User: How can a binder cover a helical surface where methionines, leucines and aromatic rings lie among glutamines and charged side chains, without burying polar groups unpaired? My target is the UPF0342 protein BK133_09445.

Target sequence: MNIHDKAYELAKALKESEEANLLKLAKEAAQADAEAKSMLDDFRERQAFLQQKMMAGEEPSAEDMEKMNKLYETISANPLIGKLLDAERRFAVVFEDVNRIISDVLKSIVD

Starting 93-residue minibinder: SSAFFESLSPEVREAMIKIRYIVPSGDDSPETMKELLEKLKSLSRKERIKLGKALVIQAAGPILAILFFKVYQKLKEGDLDGVLEIAKEYAAQ

Predicted starting complex, target first:
Amino acid sequence: MNIHDKAYELAKALKESEEANLLKLAKEAAQADAEAKSMLDDFRERQAFLQQKMMAGEEPSAEDMEKMNKLYETISANPLIGKLLDAERRFAVVFEDVNRIISDVLKSIVD
Amino acid sequence: SSAFFESLSPEVREAMIKIRYIVPSGDDSPETMKELLEKLKSLSRKERIKLGKALVIQAAGPILAILFFKVYQKLKEGDLDGVLEIAKEYAAQ
């Protein structure tokens, strides 16, 4: 039994899951719509900027947080983005279930 | 960014996994909320801040981005009950 072979099989199963496929389709639909794509691009640019600030040791301001909240409210009202967000939520459950299974192994070894 | 994540203690890593599991699952049961609170209380203030940073840096999509920015703010403030309220609001969606 090769652990790396099993890890690749797990990664393939995640990639081929119904949740991953639905996420891919929802993402493609949102990217094909000019308004939805523009709104998502704007959100992702601000998110990446703030993530880079935090990695560099800078703190997000109250204004940064307010802008992110307002942008999220705007994008979530778009029906294509709403479907994308639902698909992201569903896939996140699957992915984190896998993470929990793996971390339980580490916990049983350390305990 | 790799150096940052390598600096995280096992306790912080475990807490990160629990939060990432609890939030998407929508499980706001009293048992799960108690477990989350106890885990957060077991961390030092410095560890809680590192936890919040790790959650924000790893946030992949818009839902997690907003959620973990709010969690980070509460962790910085020492408002652990506020973290639980954020998780409950997310579960209610």

Expert: It has to combine nonpolar packing with hydrogen bonds. Each trial changes the binder and is compared with the best design so far, the reference. All structures and outcomes here are computed, with no measurements behind them.

User: Binder P24 in helix 2 rests on target A92 and V93. Binder I57 in helix 4 touches target M55 and has a backbone hydrogen bond to Q51. Is P24L with I57K deleterious?

Expert: No, it is predicted to be neutral, so the start remains the reference. L24 also reaches target E96, while K57 only grazes target Q51.

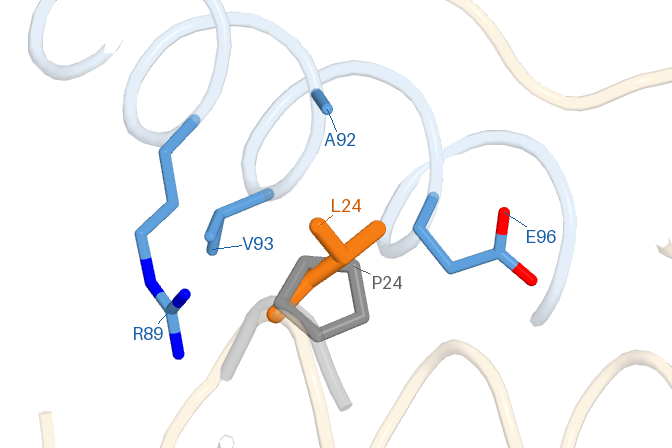
P24L, old side chain gray and new orange, with target R89, A92, V93 and E96 in blue. These views use one predicted model apiece and draw its polar contacts as dashes; only those that persist from model to model count as bonds in the text.

User: The backbone of binder loop residue A59 hydrogen-bonds to target Q47 and Q51. Should A59S keep, gain or lose binding?

Expert: It is expected to keep it, and the reference stays. Serine adds side-chain bonds to the same glutamines, perhaps of little value when they already have partners.

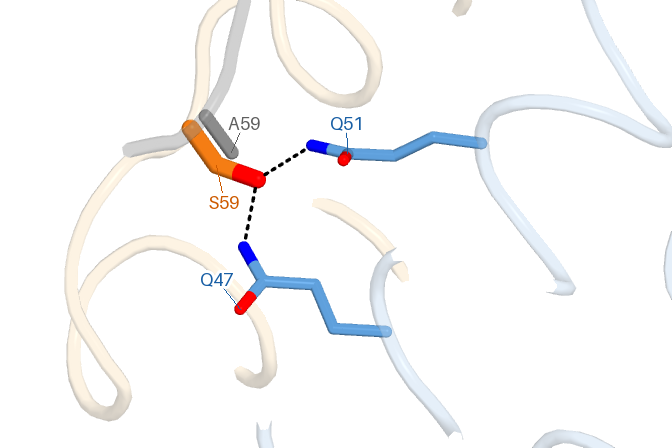
A59S with target Q47 and Q51.

User: Does I57K alone, beside target Q51 and M55, leave binding unchanged?

Expert: Yes, about unchanged in the prediction, and it is not kept. Lysine only brushes both residues, which suggests that isoleucine's contacts are dispensable in this design.

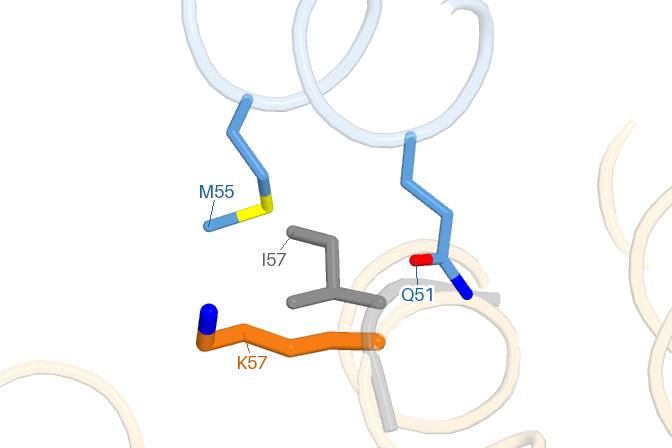
I57K with target Q51 and M55.

User: Binder I66 in helix 5 lies against target F43, M68 and Y72. Is I66N enhancing, neutral or detrimental?

Expert: Enhancing, as modelled, and it becomes the reference. Of those partners, asparagine retains only target Y72. A polar amide may suit the spot beside that tyrosine, though the contacts alone do not explain the gain.

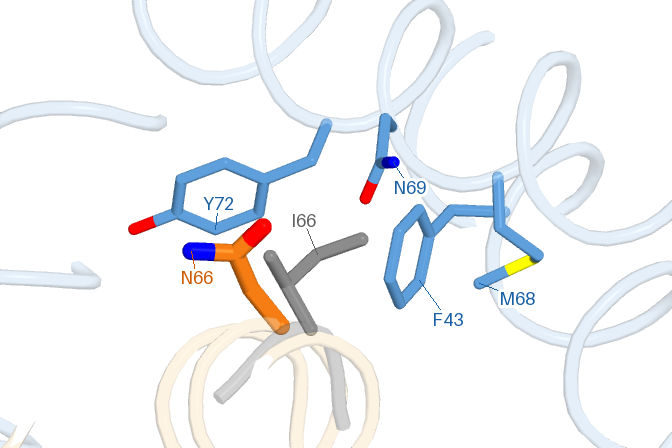
I66N with target F43, M68, N69 and Y72.

User: Binder I57 now touches target M54 as well as M55 and Q51. How would you describe the impact of I57T?

Expert: Negative, by the prediction, so isoleucine stays. Threonine still meets target M55, but binder positions 57 and 59 both lose their backbone bonds to target Q51. The tolerated lysine spares the bond from 59, which may be the difference.

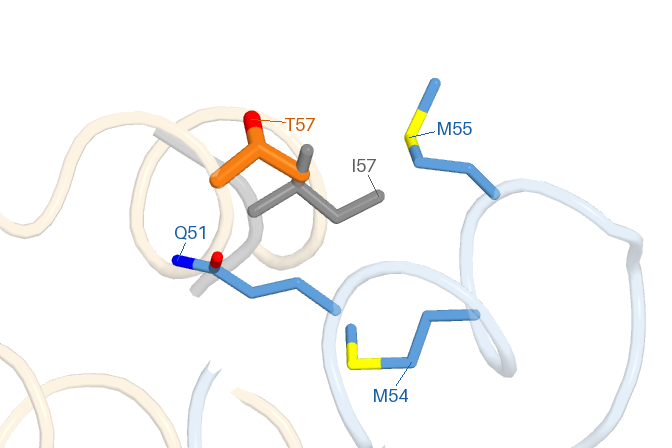
I57T with target Q51, M54 and M55.

User: Binder N66 leans on target Y72. Is N66A deleterious?

Expert: Yes, severely in the prediction, and N66 stays. No reliable bound arrangement emerges, so there are no contacts to interpret. Asparagine's advantage over isoleucine apparently involves more than shedding nonpolar bulk.

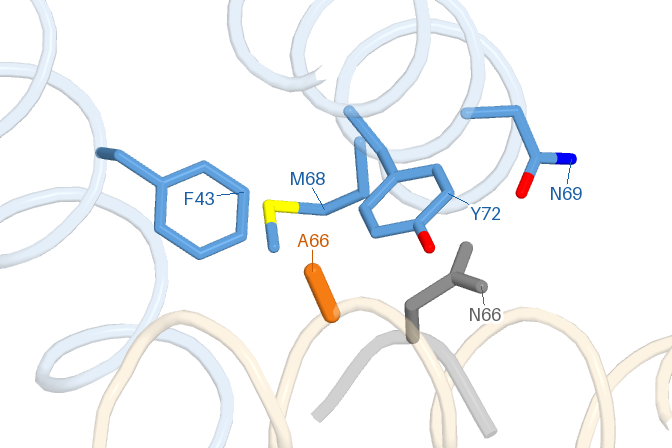
N66A with target F43, M68, N69 and Y72.

User: In binder helix 5, K70 grazes target N69 and Q73 grazes target M65. Should K70L with Q73T keep, gain or lose binding?

Expert: It is expected to lose a great deal, and neither change is kept. The binder can no longer be placed with confidence. Such light original contacts do not explain this, and neither change can be singled out.

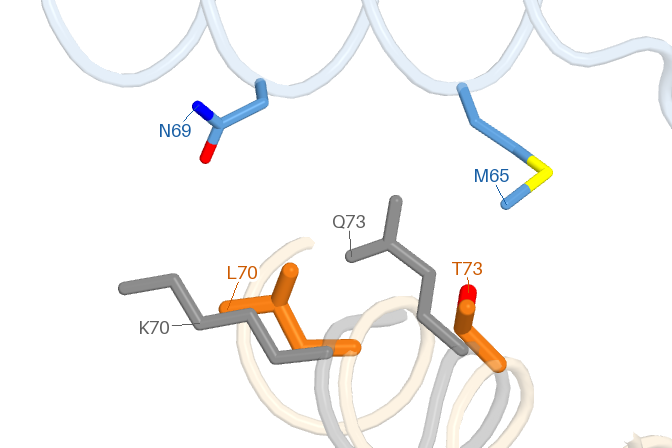
Q73T and K70L with target M65 and N69.

User: Binder I63 in helix 5 sits against target L85 and R89. Does I63Y leave binding unchanged?

Expert: No, predicted binding goes up, making this the reference. Tyrosine keeps both partners and adds packing and a backbone hydrogen bond with target E88, while binder L64 meets target A92. The ring probably covers the nonpolar stems of the charged side chains well.

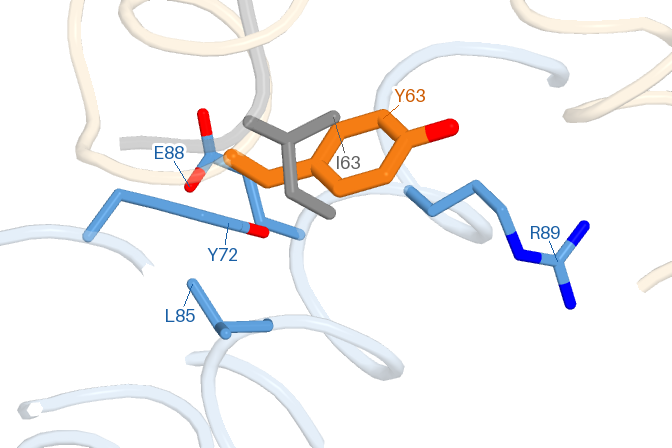
I63Y with target Y72, L85, E88 and R89.

User: Binder E14 in helix 2 has no lasting target contact. How would you classify E14D?

Expert: Neutral for computed affinity, so the reference holds. Aspartate only skims target K107, and binder K18 comes near that like charge. Shortening a peripheral acid seems to matter little.

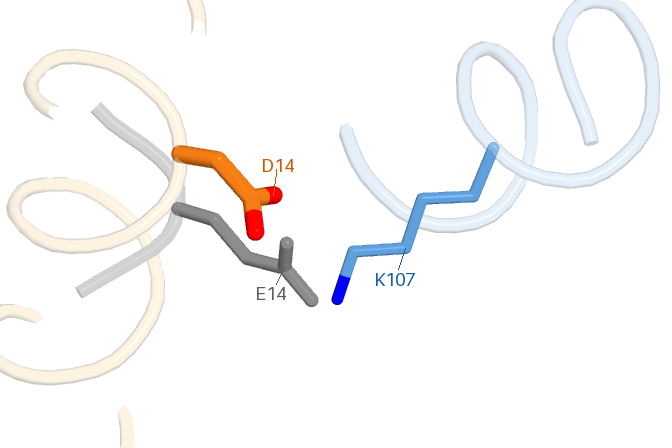
E14D with target K107.

User: Binder N66 touches target Y72. The binder's own Y72, in helix 5, contacts target M54, P60 and M65 and hydrogen-bonds to E59. What is the impact of N66L with Y72I?

Expert: Strongly negative, as predicted here, and both are dropped. L66 meets target M68, N69 and Y72, but I72 retains only target M54. Losing the ring, the amide or both could be responsible.

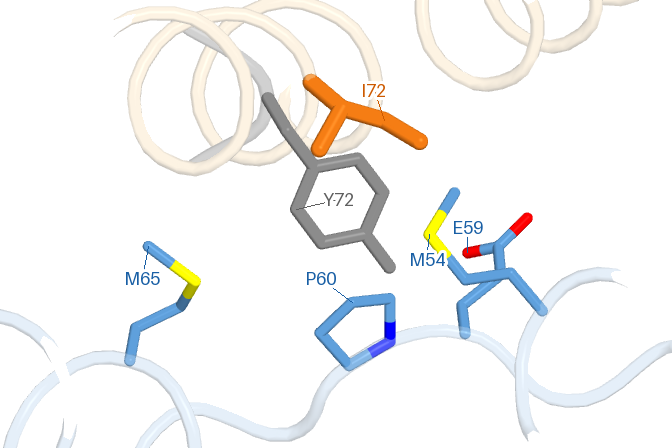
Y72I with target M54, E59, P60 and M65.

User: Binder P24 now touches target V93, while binder K53 in helix 4 lies on target M54 and forms a salt bridge with E59. Is P24F with K53R deleterious?

Expert: No, it is predicted to be advantageous, and both carry forward. F24 spans target A92, V93 and E96. R53 gives up the salt bridge and rests on target M54 and G57. Broader packing may explain the gain, but the credit cannot be divided.

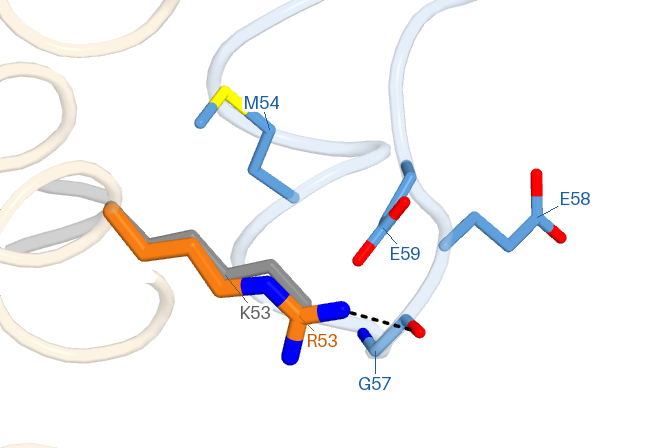
K53R with target M54, G57, E58 and E59.

User: Binder Y63 engages target L85, E88 and R89, and binder Q73 now touches target M65 and hydrogen-bonds to N69. Should Y63I with Q73E keep, gain or lose binding?

Expert: A large loss is expected, so the reference stands. E73 lacks the bond to target N69, and binder positions 61, 63 and 64 lose their backbone bonds to target E88. That fits tyrosine's earlier benefit, although the new acid may contribute.

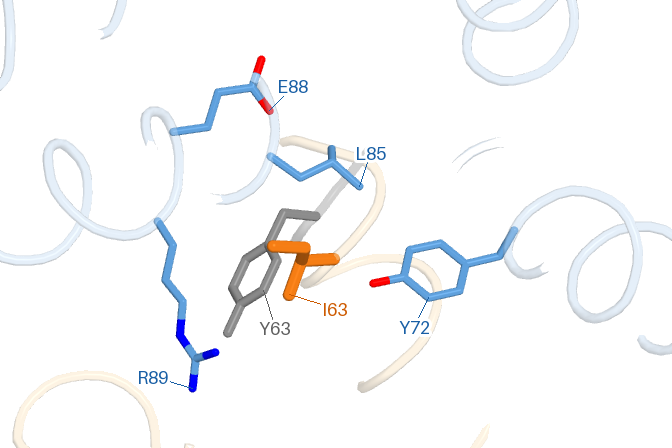
Y63I with target Y72, L85, E88 and R89.

User: Binder R53 touches target M54 and G57, and binder F69 in helix 5 meets target L50, M54, M65 and M68. Does R53M with F69L leave binding unchanged?

Expert: No, modelled binding rises, and this becomes the reference. M53 adds packing against target E59, while L69 keeps all but target M54. Binder I57 regains its backbone bond to target Q51. The pair may let the helices settle better, though neither change is tested alone.

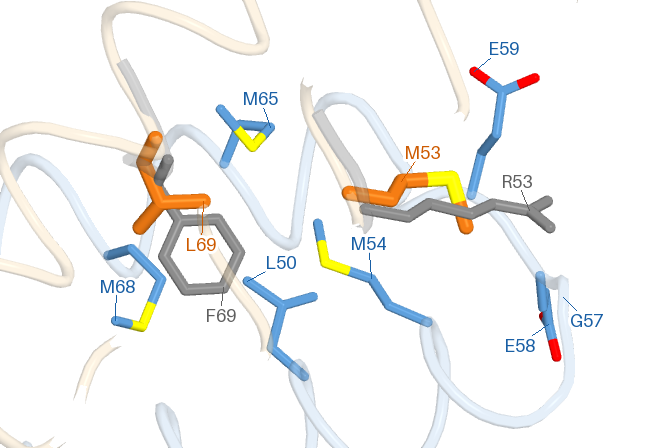
F69L and R53M with target L50, M54, G57, E59, M65 and M68.

User: Binder loop residue A60 lightly touches target Q47 and E88. Is A60S enhancing, neutral or detrimental?

Expert: Neutral in the prediction, so alanine stays. Serine's contacts are just as faint, and its hydroxyl apparently finds no steady partner on the target.

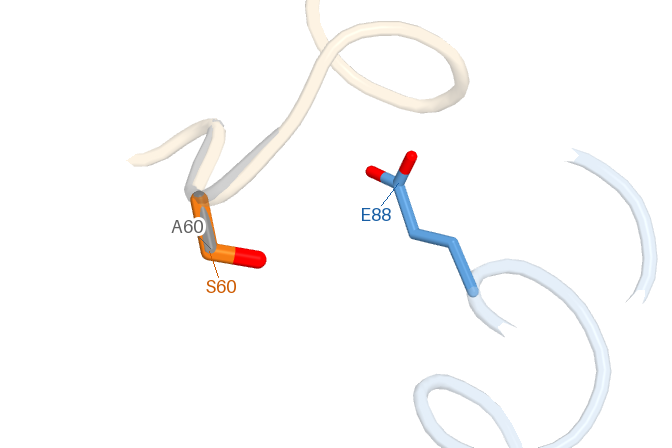
A60S with target E88.

User: Binder P62 in helix 5 nestles against target F43, I75 and L85, and binder Y63 covers target L85, E88 and R89. What impact does P62E with Y63V have?

Expert: A strongly negative one is predicted, and neither is kept. E62 holds proline's partners and reaches target R44, but puts a negative charge near target E88. V63 retains only target L85, and the backbone bonds to target E88 vanish. Repulsion and the missing ring are both plausible causes.

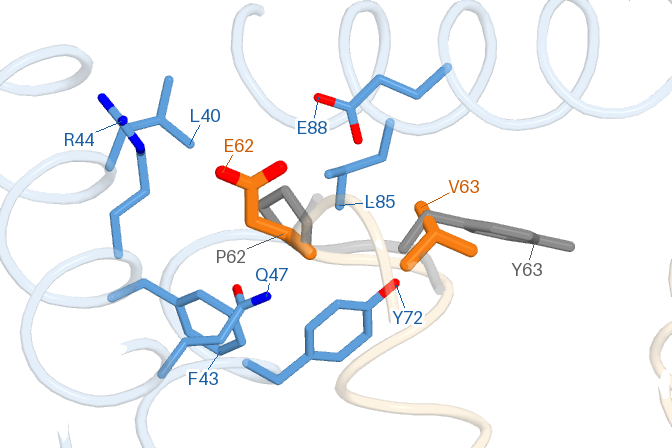
P62E and Y63V with target F43, R44, L85 and E88.

User: Binder A65 in helix 5 sits on target F43 and Q47, and binder Q73 now just brushes target M65. Is A65F with Q73K deleterious?

Expert: No, it is computed to be neutral, leaving the reference in place. F65 also reaches target L50, Q51 and M68, while K73 remains marginal. There seems to be room for a ring, but wider contact need not bring a gain.

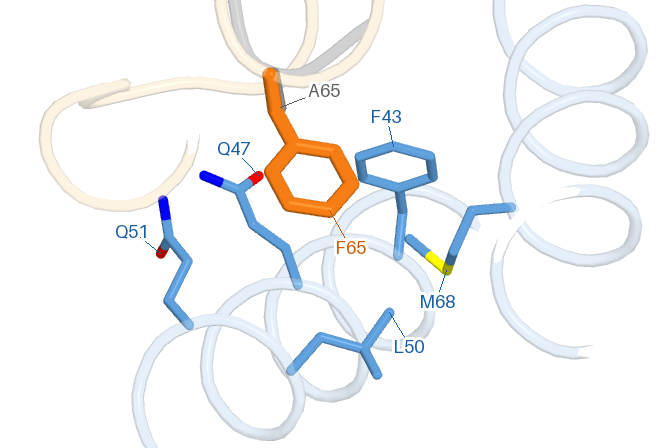
A65F with target F43, Q47, L50, Q51 and M68.

User: Binder F4 in helix 1 rests on target M55, and binder Q73 still skims target M65. Should F4H with Q73F keep, gain or lose binding?

Expert: It is expected to lose binding, so neither is adopted. H4 only grazes target M55 and G57, F73 settles on target M65, and binder Y72 loses its bond to target E59. Poorer cover of target M55 or a shift in binder helix 5 could account for it.

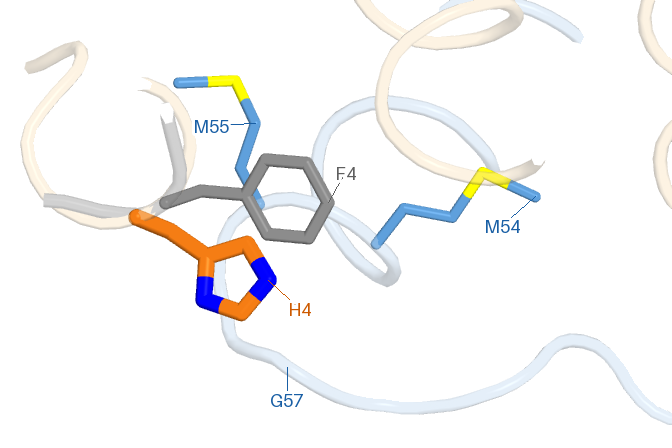
F4H with target M54, M55 and G57.

User: Which design is best overall?

Expert: The reference from the R53M and F69L trial. It carries P24F, K53M, I63Y, I66N and F69L relative to the start, ranks far above it, and has a confidently predicted interface.

Final sequence: SSAFFESLSPEVREAMIKIRYIVFSGDDSPETMKELLEKLKSLSRKERIKLGMALVIQAAGPYLANLFLKVYQKLKEGDLDGVLEIAKEYAAQ

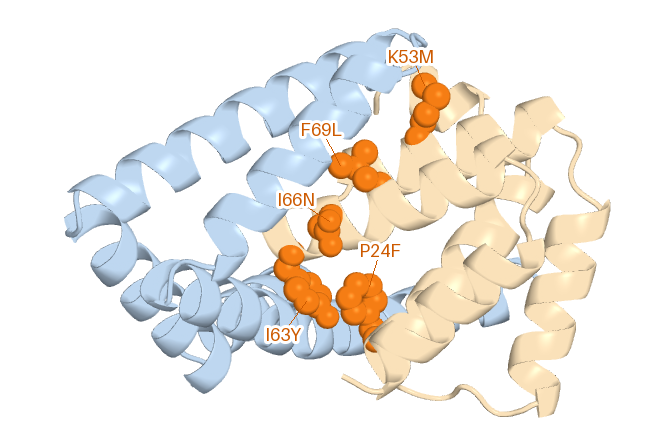
The final complex, target pale blue and binder pale orange, with side chains that differ from the start as orange spheres.

User: What does this target want from a binder?

Expert: The predictions favor an interface centered on binder helix 5. The clearest preferences are tyrosine at 63, over target L85, E88 and R89, and asparagine at 66, beside target Y72. From paired changes, and so less certainly, they favor binder P62, L69 and Y72 along that helix, M53 on target M54, F4 on target M55, and F24 over target A92 and V93.

The best model also keeps backbone bonds to target Q47, Q51 and E88, and salt bridges from binder R20 and K76 to target E96 and E59, respectively.

In the binder, the predictions disfavor alanine at 66 and threonine at 57. Paired changes also caution against an acid at 62, smaller aliphatic residues replacing either tyrosine, and assuming that lightly touching positions such as 70 and 73 are free to change.